Engineer: What surface of the target does this antibody Fv cover?

Analyst: A largely helical patch, with neighbouring loops, on a GNAT family N-acetyltransferase from Pseudomonadota. Every structure and binding outcome here is a computed prediction, with no measurement behind it.

Engineer: The target is: MTDYSCLLETPSVQVYQALRTGSGLSGKTDEAALRGLPNTLFAVQILHQSQPVGMGRVIGDGGCFFQVVDIAVLKAHQGKGLGKRIMGEILKYIEANVPESGYVSLIADGQAQDLYAQFGFVHTAPRSVGMAYRRPGEGA

The starting design, numbered sequentially along each chain, is: VH: QVQLKESGPGLVAPSQSLSITCTVSGFSLTSYDVNWVRQPPGKGLEWLGMISDDDSLAYNSALKSRLSISKDNSKSQVFLKMNSLHTDDTARYYCARVMRLSLDYWGQGTTLTVSS VL: DIQMTQSPASLSASVGETVTITCRASGNEELPVAWYQQKQGKSPQLLVYYDSKLADGVPSRFSGSGSGTQYSLKINSLQPEDFGSYYCQHGDYAPSTFGGGTKLEIK

Does a variant with heavy-chain glycine in place of Ser56, tyrosine in place of Met99 and asparagine in place of Arg100 outperform this first template?

Analyst: No, it is predicted to underperform. Ser56 only grazes target Gly79, but Met99 rests on target Gln118, while Arg100 hydrogen-bonds to it backbone to backbone and lies against target Phe119. The variant has no reliable pose, so the cause is unclear.

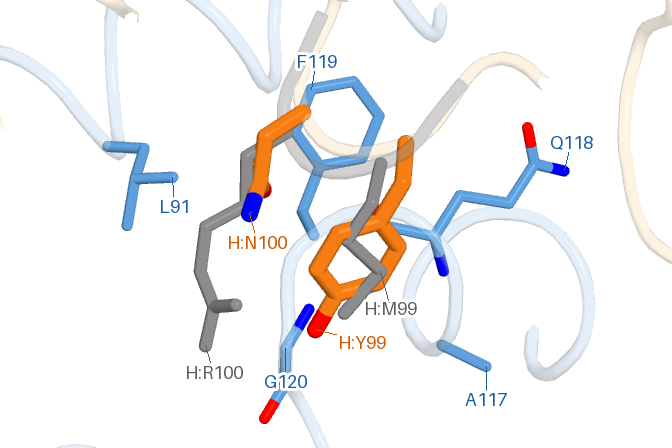
Heavy-chain Tyr99 and Asn100 near target Gln118 and Phe119, with old side chains gray, new ones orange and target residues blue. Only one of the repeated predictions is pictured each time, with dashes for its possible hydrogen bonds; the discussion ignores those that don't recur across predictions.

Engineer: Does methionine in place of heavy-chain Ser52 make the binder stick better?

Analyst: Yes, predicted binding improves. Serine just brushes target Lys84, whereas methionine settles against target Gly81, probably because its longer side chain reaches the surface glycine leaves open. This becomes the template.

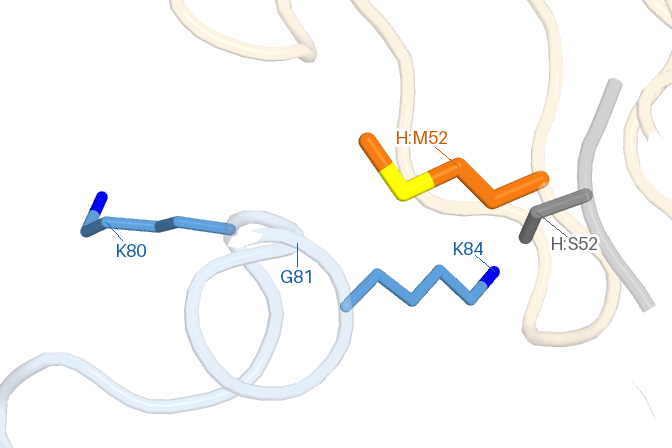
Methionine in place of heavy-chain Ser52, near target Gly81 and Lys84.

Engineer: With leucine in place of heavy-chain Asp53, how well does it bind?

Analyst: Probably far less well. Aspartate forms a salt bridge with target Lys84 and a hydrogen bond with target Gln118. Leucine's side chain can make neither, which likely explains why no dependable pose emerges.

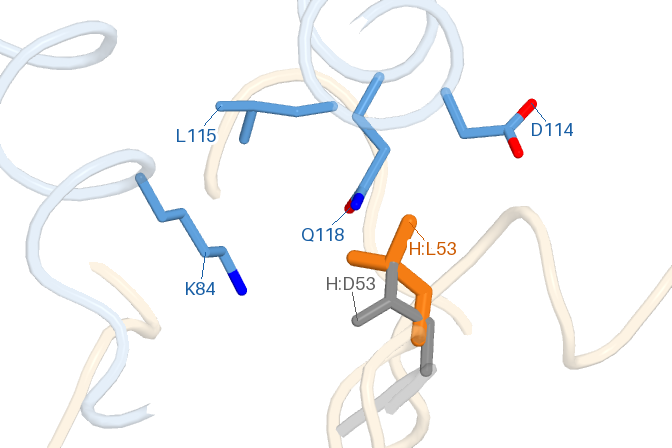
Leucine in place of heavy-chain Asp53, near target Lys84 and Gln118.

Engineer: Take phenylalanine in place of heavy-chain Leu101, with light-chain serine in place of Tyr50 and glutamate in place of Asp92. Is the effect positive, negative or null?

Analyst: Strongly negative, by prediction. On the target, Leu101 touches Gly88 and Phe119, Tyr50 covers Leu91 and Glu95, and Asp92 pairs with Arg85. Crowding or lost aromatic packing could be responsible, but the variant's placement is uncertain.

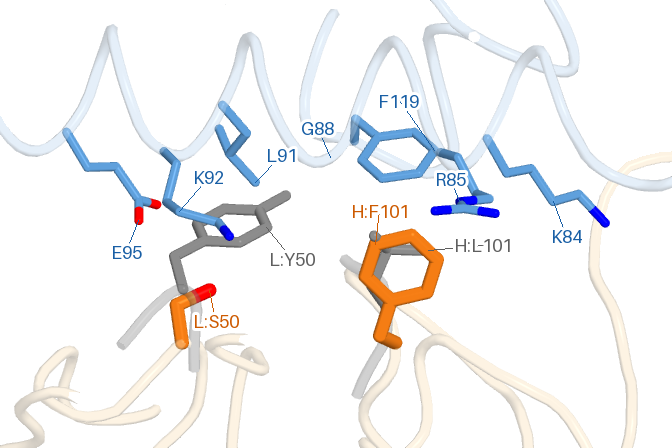
Heavy-chain Phe101 and light-chain Ser50 near target Gly88, Leu91 and Phe119.

Engineer: How's binding affected by heavy-chain proline in place of Ser31 and threonine in place of Asp53, plus glycine in place of light-chain Asp51?

Analyst: Very negatively in the prediction, with no trustworthy pose. Ser31's backbone hydrogen-bonds to target Gln118, and proline might distort that loop. The other mutations remove the charges paired with target Lys84 and Lys92. Any could contribute.

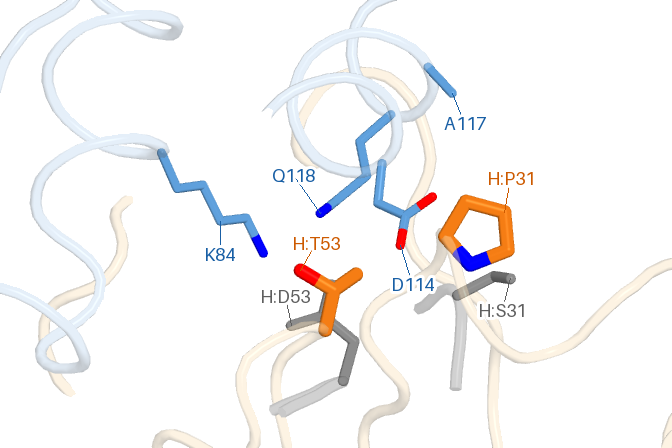
Heavy-chain Pro31 and Thr53 near target Lys84 and Gln118.

Engineer: Does heavy-chain tryptophan in place of Asp53 and tyrosine in place of Ser56, with glutamate in place of light-chain Asp92, outperform the template?

Analyst: No, it is expected to underperform badly, and its pose is unresolved. In this template Ser56 hydrogen-bonds to target Gly79's backbone, and Asp92 pairs with target Arg85. Losing Asp53's salt bridge again may be enough, though the mutations aren't separated.

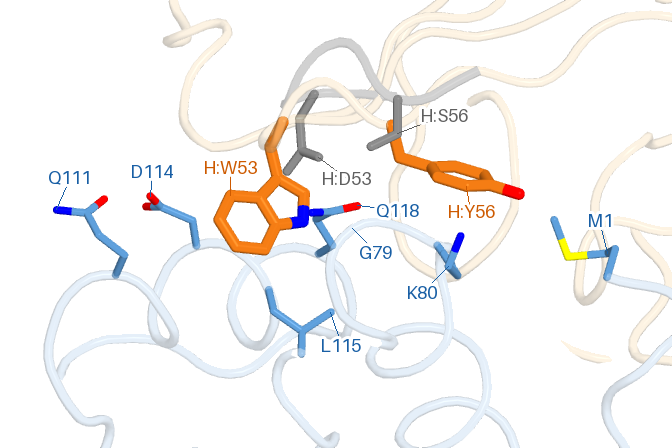
Heavy-chain Trp53 and Tyr56 near target Gly79, Lys80 and Gln118.

Engineer: Does histidine in place of heavy-chain Asp33 help it stick?

Analyst: No, predicted binding gets much worse, with no settled pose. Asp33 also forms a salt bridge with target Lys84, which mostly neutral histidine cannot replace. That lysine seems to need both aspartates.

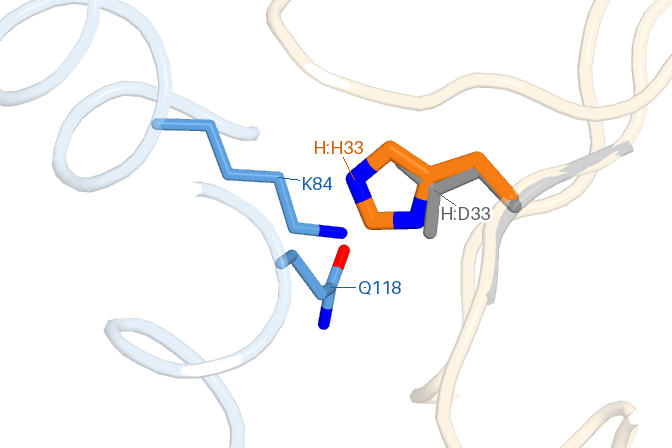
Histidine in place of heavy-chain Asp33, overlaid on the template's pose near target Lys84 and Gln118.

Engineer: How well does it bind with heavy-chain serine in place of Met52 and alanine in place of Ser56, plus proline in place of light-chain Glu30?

Analyst: Probably far less well. This undoes the methionine that contacts target Gly81 and removes the hydroxyl near target Gly79. Glu30 only skims target Leu8, Glu89 and Lys92. Without a credible pose, the blame can't be divided.

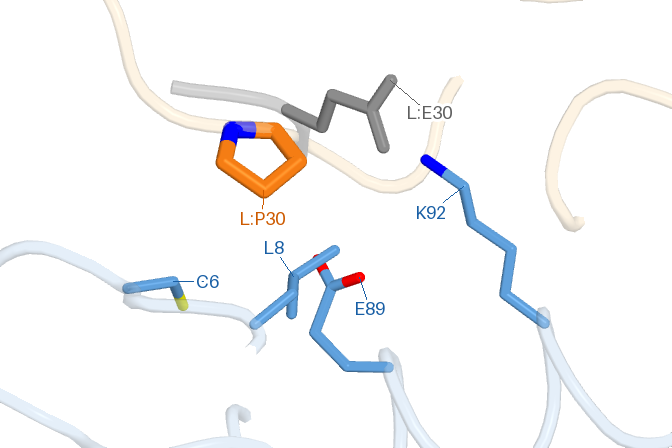
Proline in place of light-chain Glu30, near target Leu8, Glu89 and Lys92.

Engineer: What is the effect on affinity of heavy-chain leucine in place of Met52 and alanine in place of Ser56, with alanine in place of light-chain Leu31?

Analyst: The computed effect is strongly negative, again without a firm pose. The same heavy-chain contacts are at stake, and Leu31 lies against target Arg85 while its backbone hydrogen-bonds to target Lys92. Alanine offers less packing surface, which may contribute.

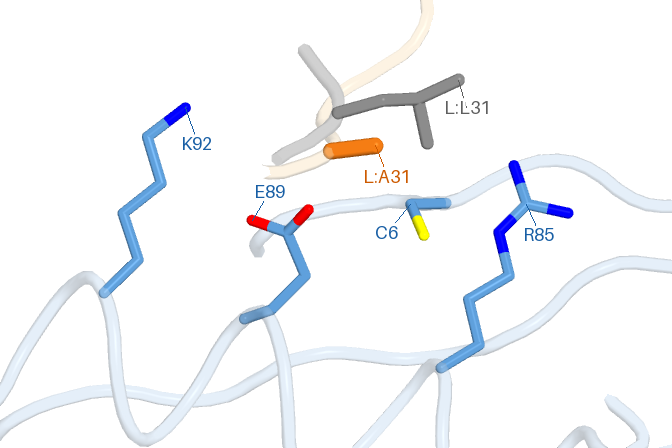
Alanine in place of light-chain Leu31, near target Arg85 and Lys92.

Engineer: How's binding affected by alanine in place of heavy-chain Met99, with light-chain aspartate in place of Glu29 and tyrosine in place of Lys53?

Analyst: Very negatively, the prediction says. Met99 contacts target Gln118, Glu29 touches target Ser5 and pairs with target Arg85, and Lys53 pairs with target Glu95. Two side chains shorten and one loses its charge, but no convincing pose shows which matters.

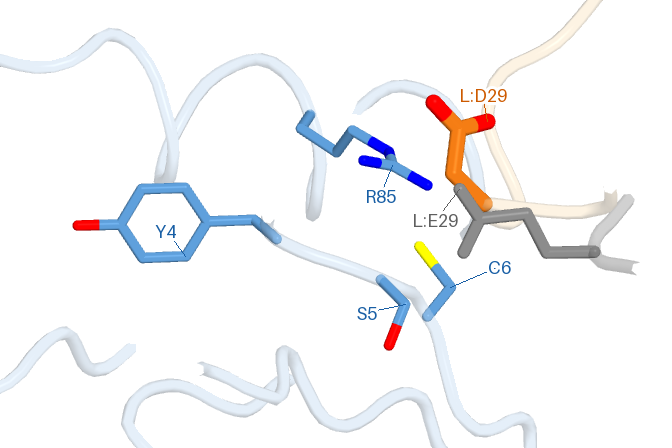
Aspartate in place of light-chain Glu29, overlaid on the template's pose near target Ser5 and Arg85.

Engineer: Does heavy-chain tryptophan in place of Asp53 and phenylalanine in place of Leu101, with asparagine in place of light-chain Asp51, outperform the template?

Analyst: No, it is predicted to fall far short, with no clear pose. The charges facing target Lys84 and Lys92 go, and a larger ring replaces the leucine against target Gly88 and Phe119. Losing Asp53 could suffice, so this says little about phenylalanine.

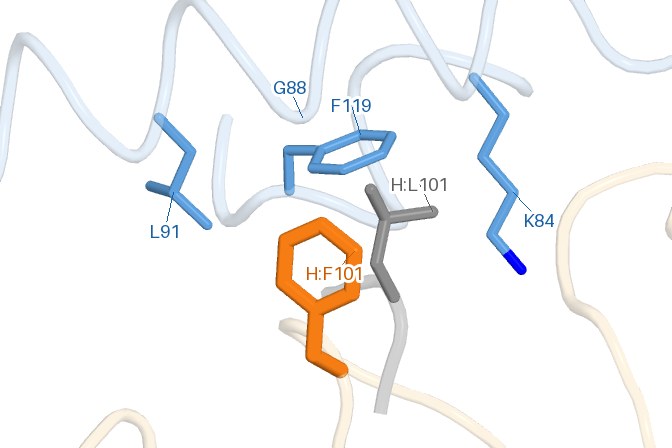
Phenylalanine in place of heavy-chain Leu101, near target Gly88 and Phe119.

Engineer: Does it stick better with isoleucine in place of heavy-chain Ser56, plus light-chain leucine in place of Pro32 and arginine in place of Lys53?

Analyst: Yes, predicted binding improves greatly, making this the template. Ile56 trades serine's hydrogen bond for packing against target Gly79 and Lys80. Where proline met target Gly88 and Lys92, Leu32 spans Leu91, Lys92 and Glu95. Arg53 keeps the salt bridge to target Glu95. Broader nonpolar contact plausibly helps, though no mutation is isolated.

Elsewhere, heavy-chain Arg100 reaches target Gly120, light-chain Tyr50 hydrogen-bonds to target Phe119's backbone, and light-chain Asp92 pairs with target Lys92. Heavy-chain Met52 leaves target Gly81, while light-chain Glu29 and Asp51 leave target Arg85 and Lys92, respectively.

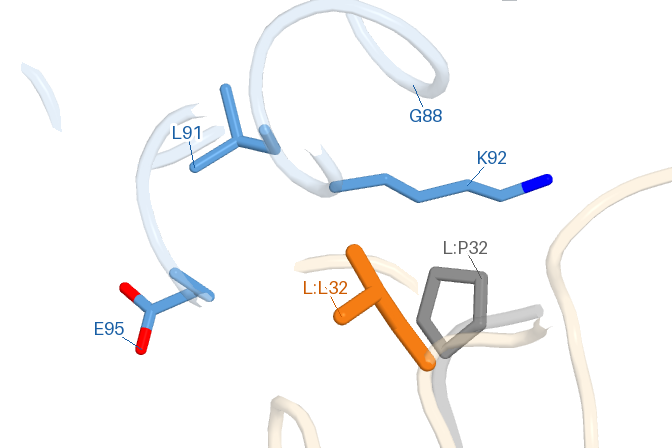
Leucine in place of light-chain Pro32, near target Leu91, Lys92 and Glu95, with the old binder overlaid on the new pose.

Engineer: How well does it bind with heavy-chain lysine in place of Ser31 and leucine in place of Met99, plus leucine in place of light-chain Ala94?

Analyst: Probably far less well. Lys31 keeps the backbone bond to target Gln118 and adds packing and a salt bridge with target Asp114. Leu99 rests on Gln118 as methionine does. Leu94 grazes target Met1, where alanine has no stable contact. These contacts don't explain the drop.

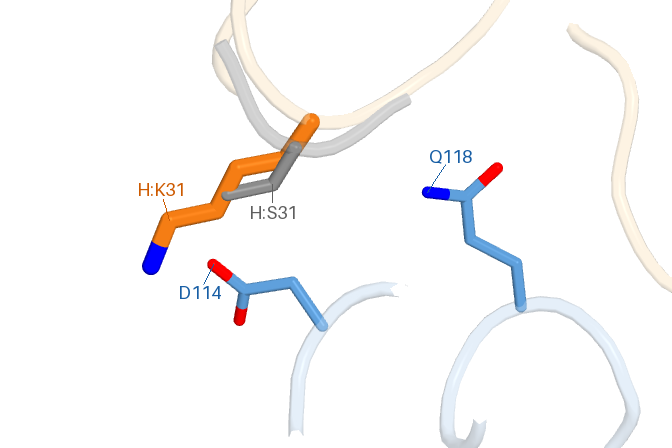
Lysine in place of heavy-chain Ser31, near target Asp114 and Gln118.

Engineer: Is the effect of proline in place of light-chain Glu30, alone, positive, negative or null?

Analyst: Essentially null by prediction, so the template stays. Both residues hydrogen-bond to target Lys92 through the backbone, which probably makes the side chain unimportant here.

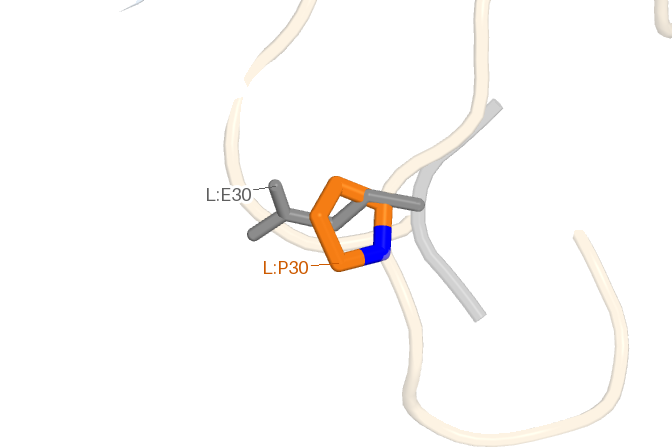
Proline in place of light-chain Glu30, with no target residue close enough to draw.

Engineer: How's binding affected by heavy-chain lysine in place of Ser31 and leucine in place of Met99, now with threonine in place of light-chain Asp51?

Analyst: Positively, in the prediction, and this becomes the template. Lys31 lies against target Asp114 without a salt bridge, and both heavy-chain positions keep their contacts with target Gln118. Neither Asp51 nor Thr51 steadily touches the target. Light-chain Arg53 gains packing on target Glu95, and light-chain Tyr93 gains hydrogen bonds to target Glu89 and Lys92. The same heavy-chain pair fares badly alongside Leu94, so the light-chain differences seem decisive, whether Leu94 hurts, Thr51 helps, or both.

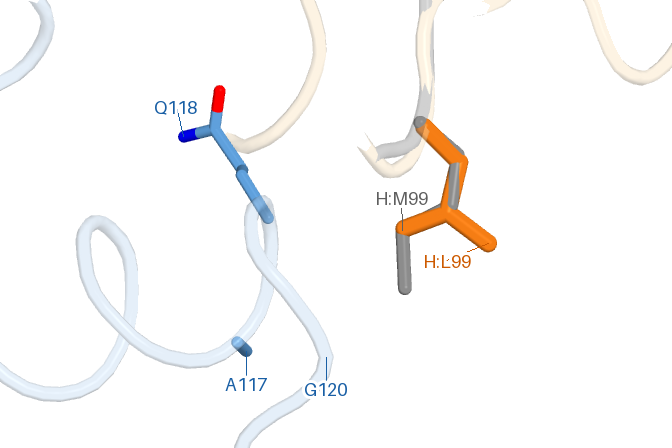
Leucine in place of heavy-chain Met99, near target Ala117, Gln118 and Gly120.

Engineer: Which design is best overall?

Analyst: That one, with a confidently modelled interface and far better predicted binding than the start. It carries heavy-chain Lys31, Met52, Ile56 and Leu99, and light-chain Leu32, Thr51 and Arg53.

Its sequence is: VH: QVQLKESGPGLVAPSQSLSITCTVSGFSLTKYDVNWVRQPPGKGLEWLGMIMDDDILAYNSALKSRLSISKDNSKSQVFLKMNSLHTDDTARYYCARVLRLSLDYWGQGTTLTVSS VL: DIQMTQSPASLSASVGETVTITCRASGNEELLVAWYQQKQGKSPQLLVYYTSRLADGVPSRFSGSGSGTQYSLKINSLQPEDFGSYYCQHGDYAPSTFGGGTKLEIK

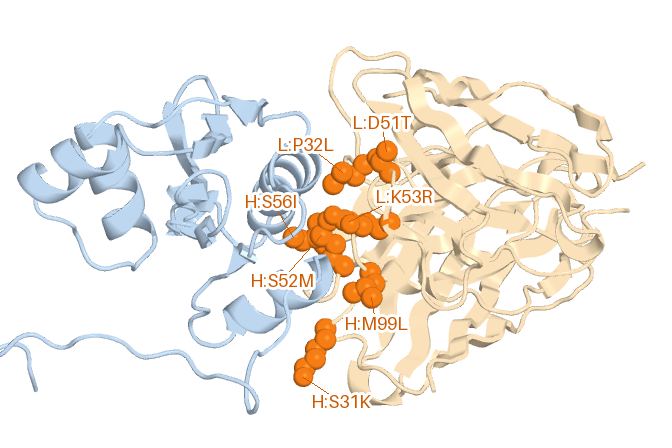
The final complex, with the target pale blue, the binder pale orange and side chains changed from the start as orange spheres.

Engineer: What does this target want from a binder?

Analyst: Most clearly, the predictions favor aspartates at heavy-chain positions 33 and 53, both facing target Lys84. They also favor nonpolar reach on the heavy chain: methionine at 52, which ends up against that lysine, and, on evidence from combined mutations, isoleucine at 56 by target Gly79 and Lys80. Target Gln118 and Phe119 are held by backbone bonds from heavy-chain 31 and 100 and aliphatic side chains at 99 and 101.

On the light chain, the favored design sets Leu32 and Tyr50 over target Leu91, a positive side chain at 53 opposite target Glu95, and Asp92 and Tyr93 at target Lys92.

The predictions argue against removing either heavy-chain aspartate's charge and, less certainly, against shrinking light-chain Leu31 or Tyr50 or enlarging light-chain Ala94. An extra salt bridge alone does not guarantee better predicted binding.